The target was pantoate–beta-alanine ligase from Campylobacter jejuni, an enzyme of pantothenate biosynthesis. Its site combined a helical surface, mixing nonpolar and charged side chains, with neighbouring loops rich in polar residues. The starting design was a helical minibinder of 84 residues.

Target sequence: MQVITSVKEAKQIVKDWKSHQLSIGYVPTMGFLHDGHLSLVKNAKTQDKVIVSIFVNPMQFGPNEDFSSYPRDLERDIKMCQDNGVDMVFIPDAAQMYLKNFSTYVDMNTITDKLCGAKRLGHFRGVCTVLAKFFNILNPDIVYMGQKDAQQCVVVRHMVDDLNFDLKIQICPIIREEDGLAKSSRNVYLTKKKEKRH

Starting binder sequence: MTLYDELFEMGEMLYEFEMEHGSHPLVDRQIRETEAAKDALDRAGDDPELRRAAAAQARGVIARYGVERVRAFLAELREELARQ

Predicted complex (target, then binder):
């Protein structure tokens, strides 16, 4: 497993894999991994290579949101990826993702102001922008997202169609009880609390 | 298929409608109720009372709406908008 922090190095590795006709499954994350993320990794192993990104995206946090306290345990996350057969863990810093004078955004006008979007102004602009960048850097064939945030899944799917990305978004069910309750709700709860500022 | 899976599918259809047509008060209401039920399921933790209450809320939302009724409702709204 390769742990990559350089955008240029990540692009070079992906270019090499593509030159050998290898397919790429991609799991975007903000780190602090749990069984939900590992379930996505398991689904992504149907592809020749699996990439997990770990990036707490500053662009999708508002000025009143708790970016600095977002849970981080990079050493644990890397070990979980290694133990689950991930081929690359991509961990860029914000300075590499958003260079000086960065001025380009991907935004959506119709849905982003409802419920979650209205509570977190600029959130979906930040999500779309960072995912568009990751798609260009990592050139995945299939991107795996959890069956949890229906609005985000719709937004990302729409962006992929509108911008003609040559990839598929696969929504993976998260393992739950029959009644829909989480088996380990503390992991899912932590991720959702950060988005909702609980 | 779990209760959460059905709530998620309902949410997808409702958000897709608003992506195509903009907001609608009856769609917004169903989104709020669907999202609240999903949130309750996620926040219940290991507390038996919260788990039971969350499952009951999810069943209530599905009983009022559900995938098939949401699909039929949105199809009617699309036809109405097409006539304008």
């Amino acid at each position: 497993m390769q742990v990559i922090t350089s955008v240029k190095e990540a692009k070079q590795i992906v270019k090499d894999w593509k030159s050998h006709q290898l397919s790429i499954g991609y799991v975007p994350t903000m780190g602090f991994l749990h069984d939900g993320h590992l379930s996505l990794v398991k689904n992504a192993k149907t592809q020749d290579k699996v990439i997990v990104s770990i990036f707490v995206n500053p662009m999708q946090f508002g000025p009143n949101e708790d970016f600095s306290s977002y849970p981080r345990d990079l050493e644990r996350d890397i070990k979980m990826c290694q133990d689950n057969g991930v081929d690359m863990v991509f961990i860029p810093d914000a300075a590499q993702m958003y260079l000086k004078n960065f001025s380009t955004y991907v935004d959506m006008n119709t849905i982003t102001d409802k419920l979650c979007g209205a509570k977190r102004l600029g959130h979906f602009r930040g999500v779309c922008t960072v995912l568009a960048k990751f798609f260009n850097i990592l050139n995945p064939d299939i991107v795996y997202m959890g069956q949890k945030d229906a609005q985000q899944c719709v937004v990302v799917r729409h962006m992929v169609d509108d911008l003609n990305f040559d990839l598929k978004i696969q929504i993976c069910p998260i393992i739950r009880e029959e009644d829909g309750l989480a088996k380990s709700s503390r992991n899912v709860y932590l991720t959702k609390k950060k988005e909702k500022r609980h | 298929m779990t209760l959460y899976d059905e709530l998620f599918e309902m949410g997808e259809m409702l958000y897709e409608f608003e992506m195509e047509h903009g907001s609608h008060p009856l769609v917004d209401r169903q989104i709020r109720e669907t999202e609240a039920a999903k949130d309750a399921l996620d926040r219940a933790g290991d507390d038996p009372e919260l788990r039971r209450a969350a499952a009951a809320q999810a069943r209530g939302v599905i009983a009022r709406y559900g995938v098939e009724r949401v699909r039929a409702f949105l199809a009617e709204l699309r036809e109405e908008l097409a006539r304008q």

All structures and effects on binding described here were computed, not measured. Every mutation was made in the binder, and each candidate was built from and compared with the running best, initially the starting design. Residues numbered above 100 belong to the target, and all others to the binder.

## Candidate 1: K38Q and D46N

K38, in helix 2, hydrogen-bonded to the backbone of target K148, while D46, in a loop, grazed S185. With K38Q and D46N, predicted binding was essentially unchanged, and neither was kept. Q38 only brushed K148, N46 lay loosely against N187, and S23 lost its hydrogen bond to K114. These polar contacts seemed to contribute little.

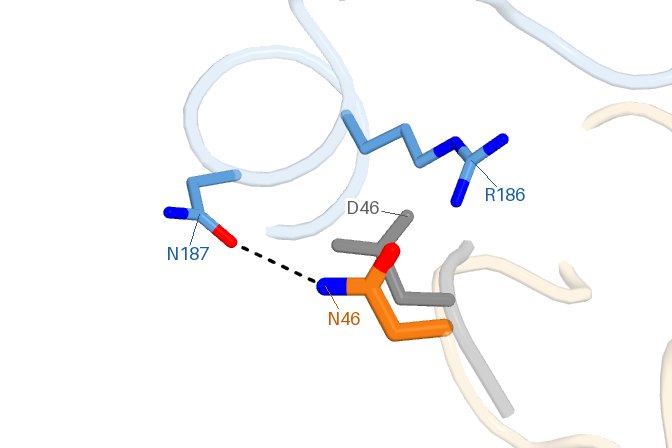
D46N near target R186 and N187, with the old side chain in gray, the new one in orange and target residues in blue. Throughout, dashed lines are the polar contacts of just the one model drawn; the discussion ignores those that don't recur across predictions.

## Candidate 2: R32A

R32A shortened a helix 2 side chain that rested on target L115. The change was computed to be roughly neutral and was not adopted. A32 made no lasting contact, suggesting that the arginine's packing was dispensable.

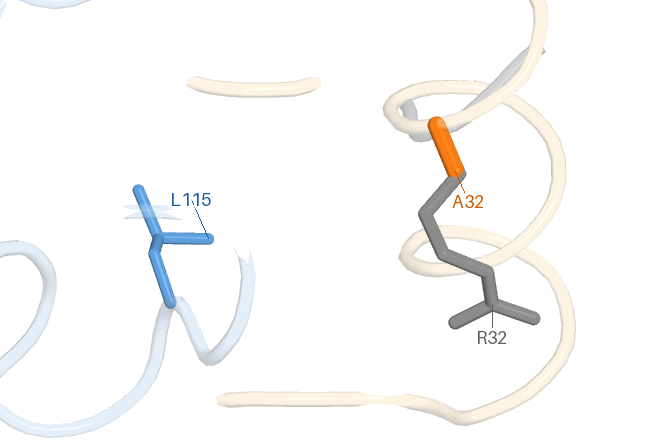
R32A beside target L115.

## Candidate 3: R51M

R51M replaced a helix 3 arginine that lay against target L181. The mutation was predicted to destabilize the complex and was discarded. M51 touched both D179 and L181, and D5 gained a salt bridge with R176. However, T2 moved from E178 to G180, and L3 lost its backbone hydrogen bond with E178 and its packing on D179. Removing a positive charge near this acidic loop may have loosened the hold of the binder's N-terminus.

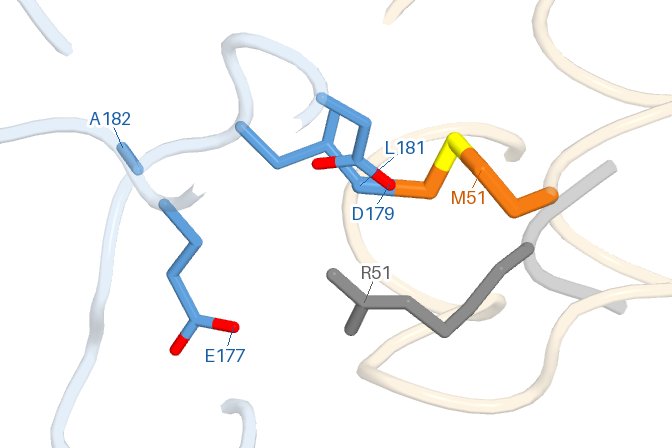
R51M with target E177, D179, L181 and A182.

## Candidate 4: Y15P, I31T, R32K and K38E

Y15, in helix 1, covered target I111, A150, Q151 and V154. In helix 2, I31 and R32 touched L115, and K38 bonded to the K148 backbone. Together, Y15P, I31T, R32K and K38E were computed to be strongly unfavorable and were dropped. The model could not place the binder reliably. A proline in the middle of the interface helix was a plausible cause, although it was never tried alone.

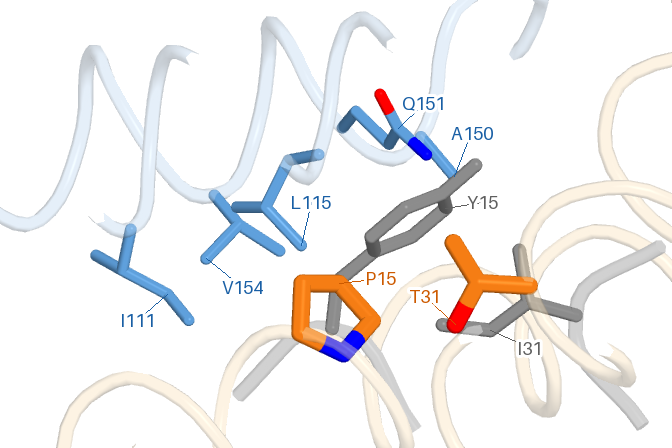
Y15P and I31T with target I111, L115, A150, Q151 and V154.

## Candidate 5: D5L, E18T, S23V and L41K

In helix 1, D5 grazed target Q147, and E18 grazed T110 and K114. The loop residue S23 hydrogen-bonded to K114, and L41, in helix 2, sat against G180 and L181. D5L, E18T, S23V and L41K reduced predicted binding, so the running best stood. In a shifted pose, L5 packed against Q147 and P173, but the other new residues made no steady contact, and T2 and L3 let go of the acidic loop. Losing the nonpolar contact of L41 may have contributed.

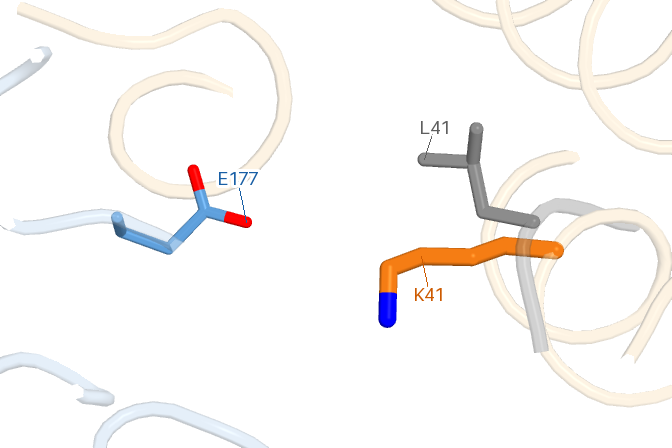
L41K near target E177, with the old binder laid onto the new pose.

## Candidate 6: Y4R and E12M

Y4R and E12M both fell in helix 1. Y4 hydrogen-bonded to the backbone of target K148 and lay against K148, R176 and G180, while E12 formed a salt bridge with R157. The pair improved predicted binding and became the running best.

The pose shifted, with M12 settling against A150, C153, V154 and I171. R4 kept the backbone bond and leaned on R176 despite their like charges. E18 and D28 gained salt bridges with K114, while T2 and L3 lost their hold on E178 and D179. Covering a nonpolar patch with methionine was a likely benefit, but this candidate could not separate the two mutations.

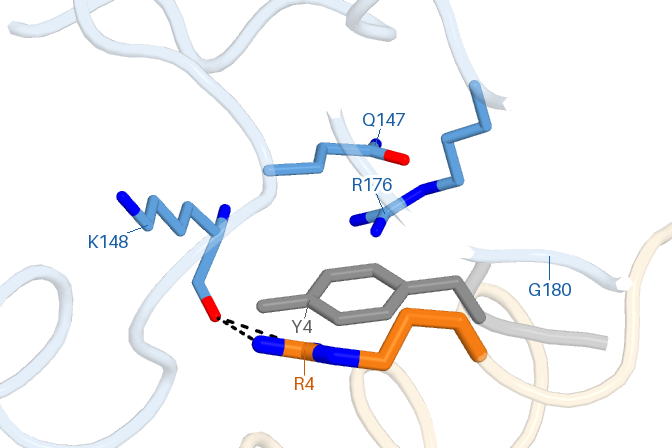
Y4R with target Q147, K148, R176 and G180.

## Candidate 7: G11L

G11L added a side chain where helix 1 only skimmed target A150. Predicted binding stayed about the same, and the mutation was not retained. L11 packed against A150 in a shifted pose. R4 and K38 gained hydrogen bonds to the target backbone and Y15 reached L115, but F8 left C153. The gains and the loss may have balanced.

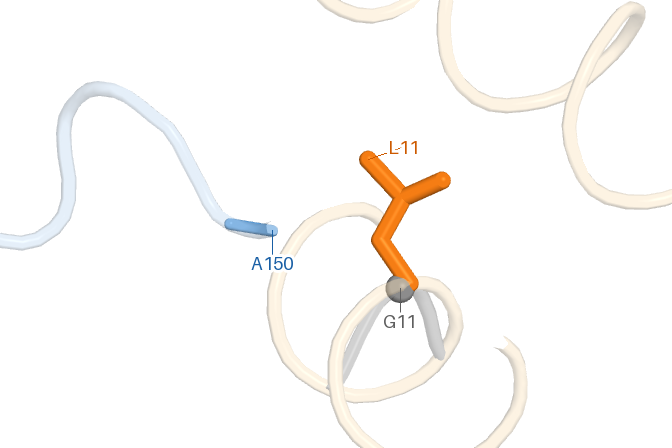
G11L beside target A150, with the old binder laid onto the new pose.

## Candidate 8: D5E

D5E lengthened a helix 1 side chain that now formed a salt bridge with target R176. By the model, this candidate was about as likely to bind, and D5 stayed. The pose moved, E5 merely brushed Q147 and P173, and R4 lost its bond to the K148 backbone. Neither lost interaction appeared essential.

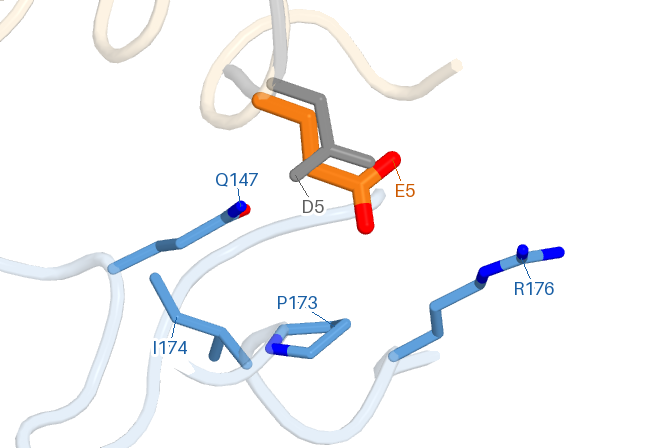
D5E with target Q147, P173, I174 and R176.

## Candidate 9: Y15H

Y15H put a smaller ring in place of the tyrosine spanning target I111, K114, A150, Q151 and V154. It was computed to be unfavorable and was set aside. H15 retained A150, Q151 and V154 but did not reach I111 or K114. As the pose shifted, F8 lost K148 and C153, and R4 moved its backbone bond from K148 to Q147. New contacts from M19 and K38 apparently could not offset the lost aromatic packing in this background.

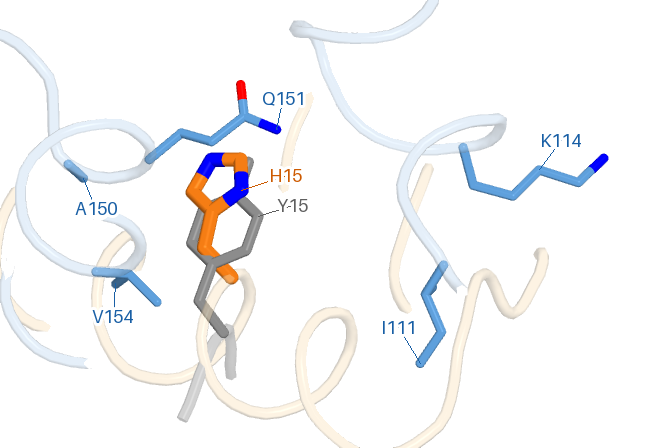
Y15H with target I111, K114, A150, Q151 and V154.

## Candidate 10: A55P

A55P altered a helix 3 residue that had no steady target contact in the running best. The proline was predicted to stabilize the complex and was carried forward. In the adjusted pose, P55 lay against target D179 and L181, and T2 gained R176, E177 and E178, although F8 lost K148. Proline often disrupts helices, but here its compact ring seemed to fit the target loop and help seat the N-terminus.

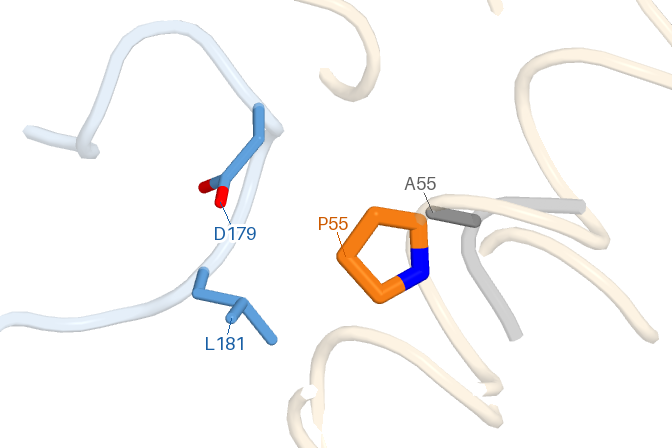
A55P with target D179 and L181.

## Candidate 11: L41Y and P55A

L41Y enlarged the leucine resting on target G180 and L181, and P55A removed the proline touching D179 and L181. Predicted binding was reduced, and both were rejected. Neither new residue held a contact. F8 regained K148, but T2 lost E177, and L3 lost E178 and D179. This agreed with the earlier gain from proline and left the tyrosine's own effect uncertain.

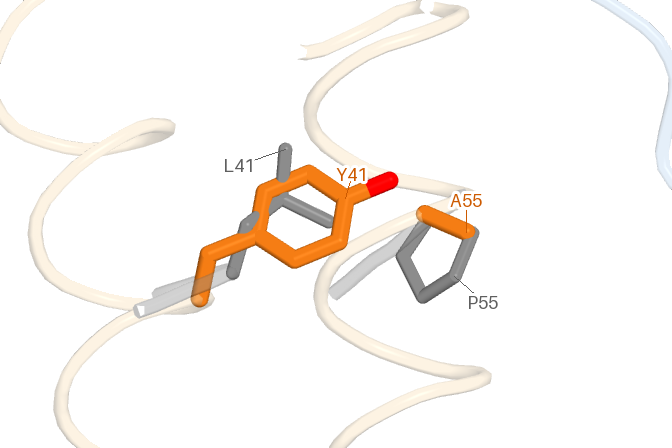
L41Y and P55A, with the old binder laid onto the new pose and no target residue close enough to be drawn.

## Candidate 12: G11L, Y15H, E18V and L26R

In helix 1, G11 skimmed target A150, Y15 spanned I111, K114, A150, Q151 and V154, and E18 formed a salt bridge with K114. L26, in helix 2, had no steady target contact. The combination of G11L, Y15H, E18V and L26R was more likely to bind, by the model, and became the running best.

L11 packed against A150, and H15 against A150, Q151 and V154, while V18 and R26 made no lasting contact. F8 recovered K148 but lost I171, and the hydrogen bonds from R4 to K148 and from S23 to K114 disappeared. These contacts did not explain the gain. Since G11L alone had been computed as neutral and Y15H alone as unfavorable, it may have depended on the combination, the other two mutations or the presence of P55.

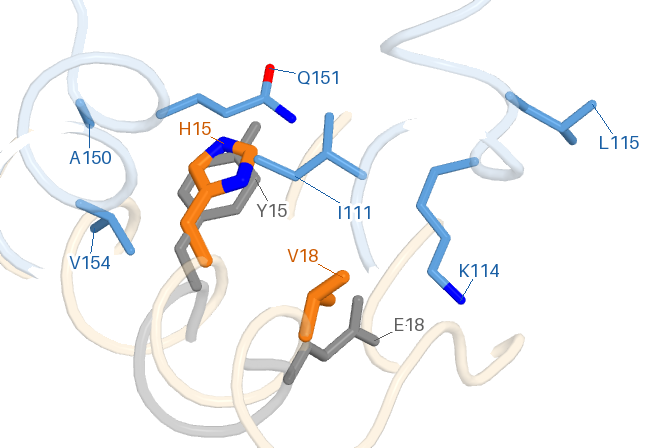
Y15H and E18V with target I111, K114, L115, A150, Q151 and V154.

## Candidate 13: T2K

T2K placed a positive charge at the N-terminus, where threonine touched target R176, E177 and E178. The computed effect was negligible, and T2 was retained. K2 hydrogen-bonded to the R176 backbone and lay against E178, while R4 gained I174. The lysine formed no salt bridge with the nearby acids, perhaps explaining why its charge added little.

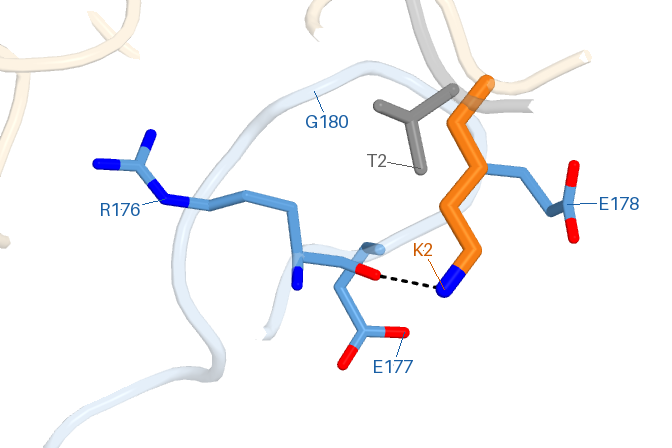
T2K with target R176, E177, E178 and G180.

## Candidate 14: M12E

M12E restored the original glutamate where methionine covered target A150, C153, V154 and I171. The reversion was predicted to destabilize the complex, so M12 remained. E12 recovered the salt bridge with R157 but gave up the nonpolar packing, and M19 lost M108 and V155. This isolated position 12 and suggested that covering the patch was worth more than an exposed ion pair.

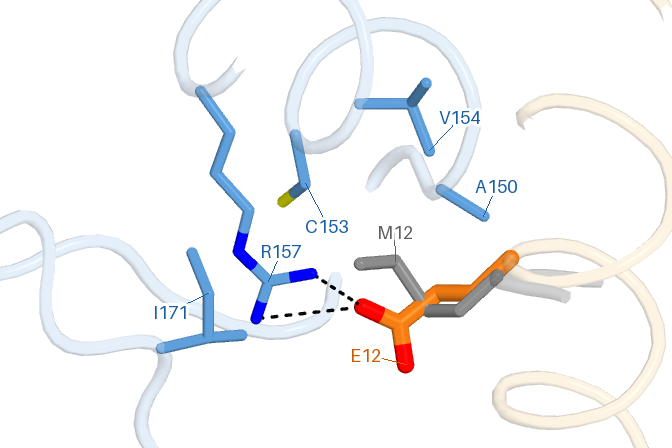
M12E with target A150, C153, V154, R157 and I171.

## Candidate 15: F8M

F8M exchanged the helix 1 ring lying along target Q147, K148, D149 and A150 for a flexible chain. This candidate was less likely to bind, by the model, and was not kept. M8 touched only Q147 and A150. Methionine was similarly nonpolar but probably lacked the broad, flat face needed to cover this stretch.

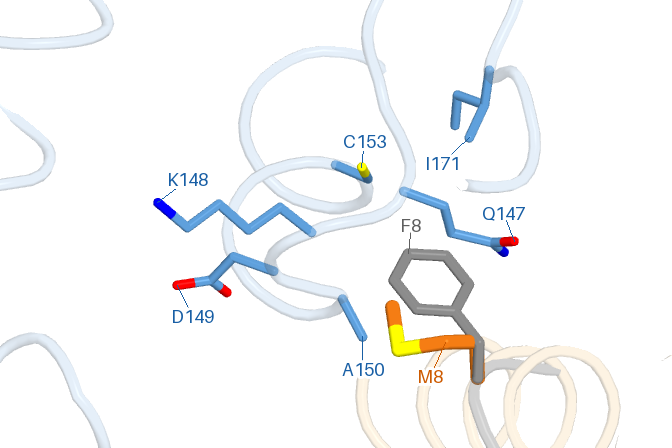
F8M with target Q147, K148, D149, A150, C153 and I171.

## Candidate 16: F8Y, M19L, L41E and R51N

F8 lay along target Q147 to A150, and M19, also in helix 1, contacted M108, T110, V154, V155 and H158. L41 rested on G180 and L181, while R51 touched L181 and S184 and hydrogen-bonded to the A182 backbone. F8Y, M19L, L41E and R51N sharply reduced predicted binding and were discarded.

In a shifted pose, Y8 lost K148, and L19 touched I111, V154 and H158. E41 only grazed R176 and G180, N51 made no steady contact, and T2 left the loop. Several parts of the interface were disturbed at once, so no single mutation could be blamed.

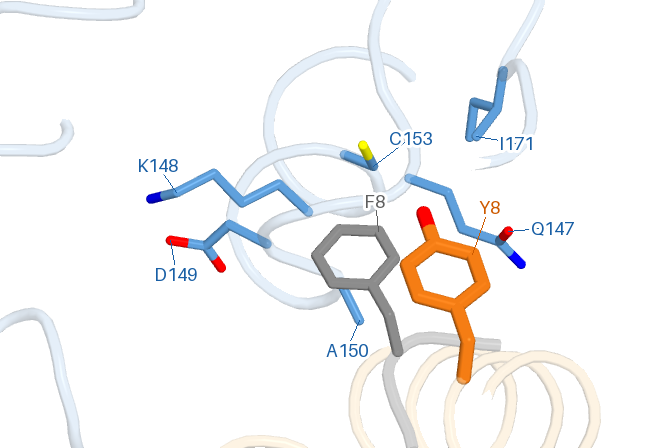
F8Y with target Q147, K148, D149, A150, C153 and I171.

## Candidate 17: F8V

F8V put a small, branched side chain in place of the ring covering target Q147 to A150. It was computed to be highly unfavorable, and F8 stayed. V8 reached only Q147, and M19 lost V155, although H15, V18 and I31 picked up L115. The predicted penalty exceeded that of methionine, consistent with greater loss of coverage and perhaps valine's poorer fit in a helix.

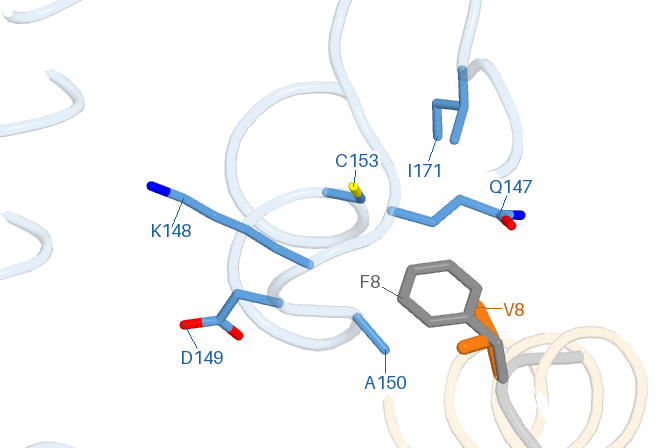
F8V with target Q147, K148, D149, A150, C153 and I171.

## Candidate 18: T2S

T2S removed a methyl group from the residue touching target R176, E177 and E178. Predicted binding was virtually unchanged, and the running best stood. S2 kept only E178. Together with T2K, this suggested that the exact side chain mattered little here.

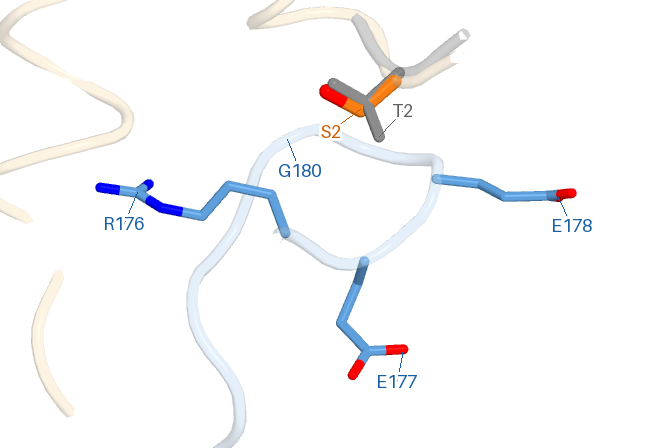
T2S with target R176, E177, E178 and G180.

## What the predictions favored

Candidate 12 was the best design overall, carrying Y4R, G11L, E12M, Y15H, E18V, L26R and A55P. Its predicted binding was greatly improved over the start, and its interface was modelled with confidence.

Final binder sequence: MTLRDELFEMLMMLHEFVMEHGSHPRVDRQIRETEAAKDALDRAGDDPELRRAAPAQARGVIARYGVERVRAFLAELREELARQ

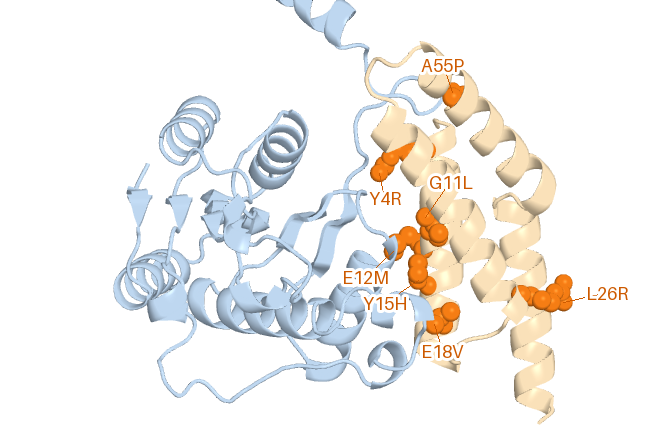
The final complex, with the target in pale blue, the binder in pale orange and side chains that differ from the start as orange spheres.

The predictions favored a largely nonpolar face on binder helix 1. The clearest preferences were for phenylalanine's flat ring at position 8, along target Q147 to A150, and methionine at position 12, over A150, C153, V154 and I171. L11, H15 and M19 extended that face, although the value of histidine at position 15 depended on its background.

A second contact area lay along the target loop from R176 to S185. Here the predictions favored proline at binder position 55 and arginine over methionine at 51, both against L181. Leucine at 41 also appeared worth keeping, though it was only replaced alongside other mutations. The backbone bond from L3 to E178 and the salt bridge from D42 to R176 were part of the final interface but were never tested directly. Binder positions 2, 5, 32, 38 and 46 tolerated the substitutions tried singly or as a pair.

The predictions argued against shrinking the side chain at position 8, trading the packing at 12 for a salt bridge, and stripping contacts from L181. More tentatively, they also argued against proline in the middle of helix 1.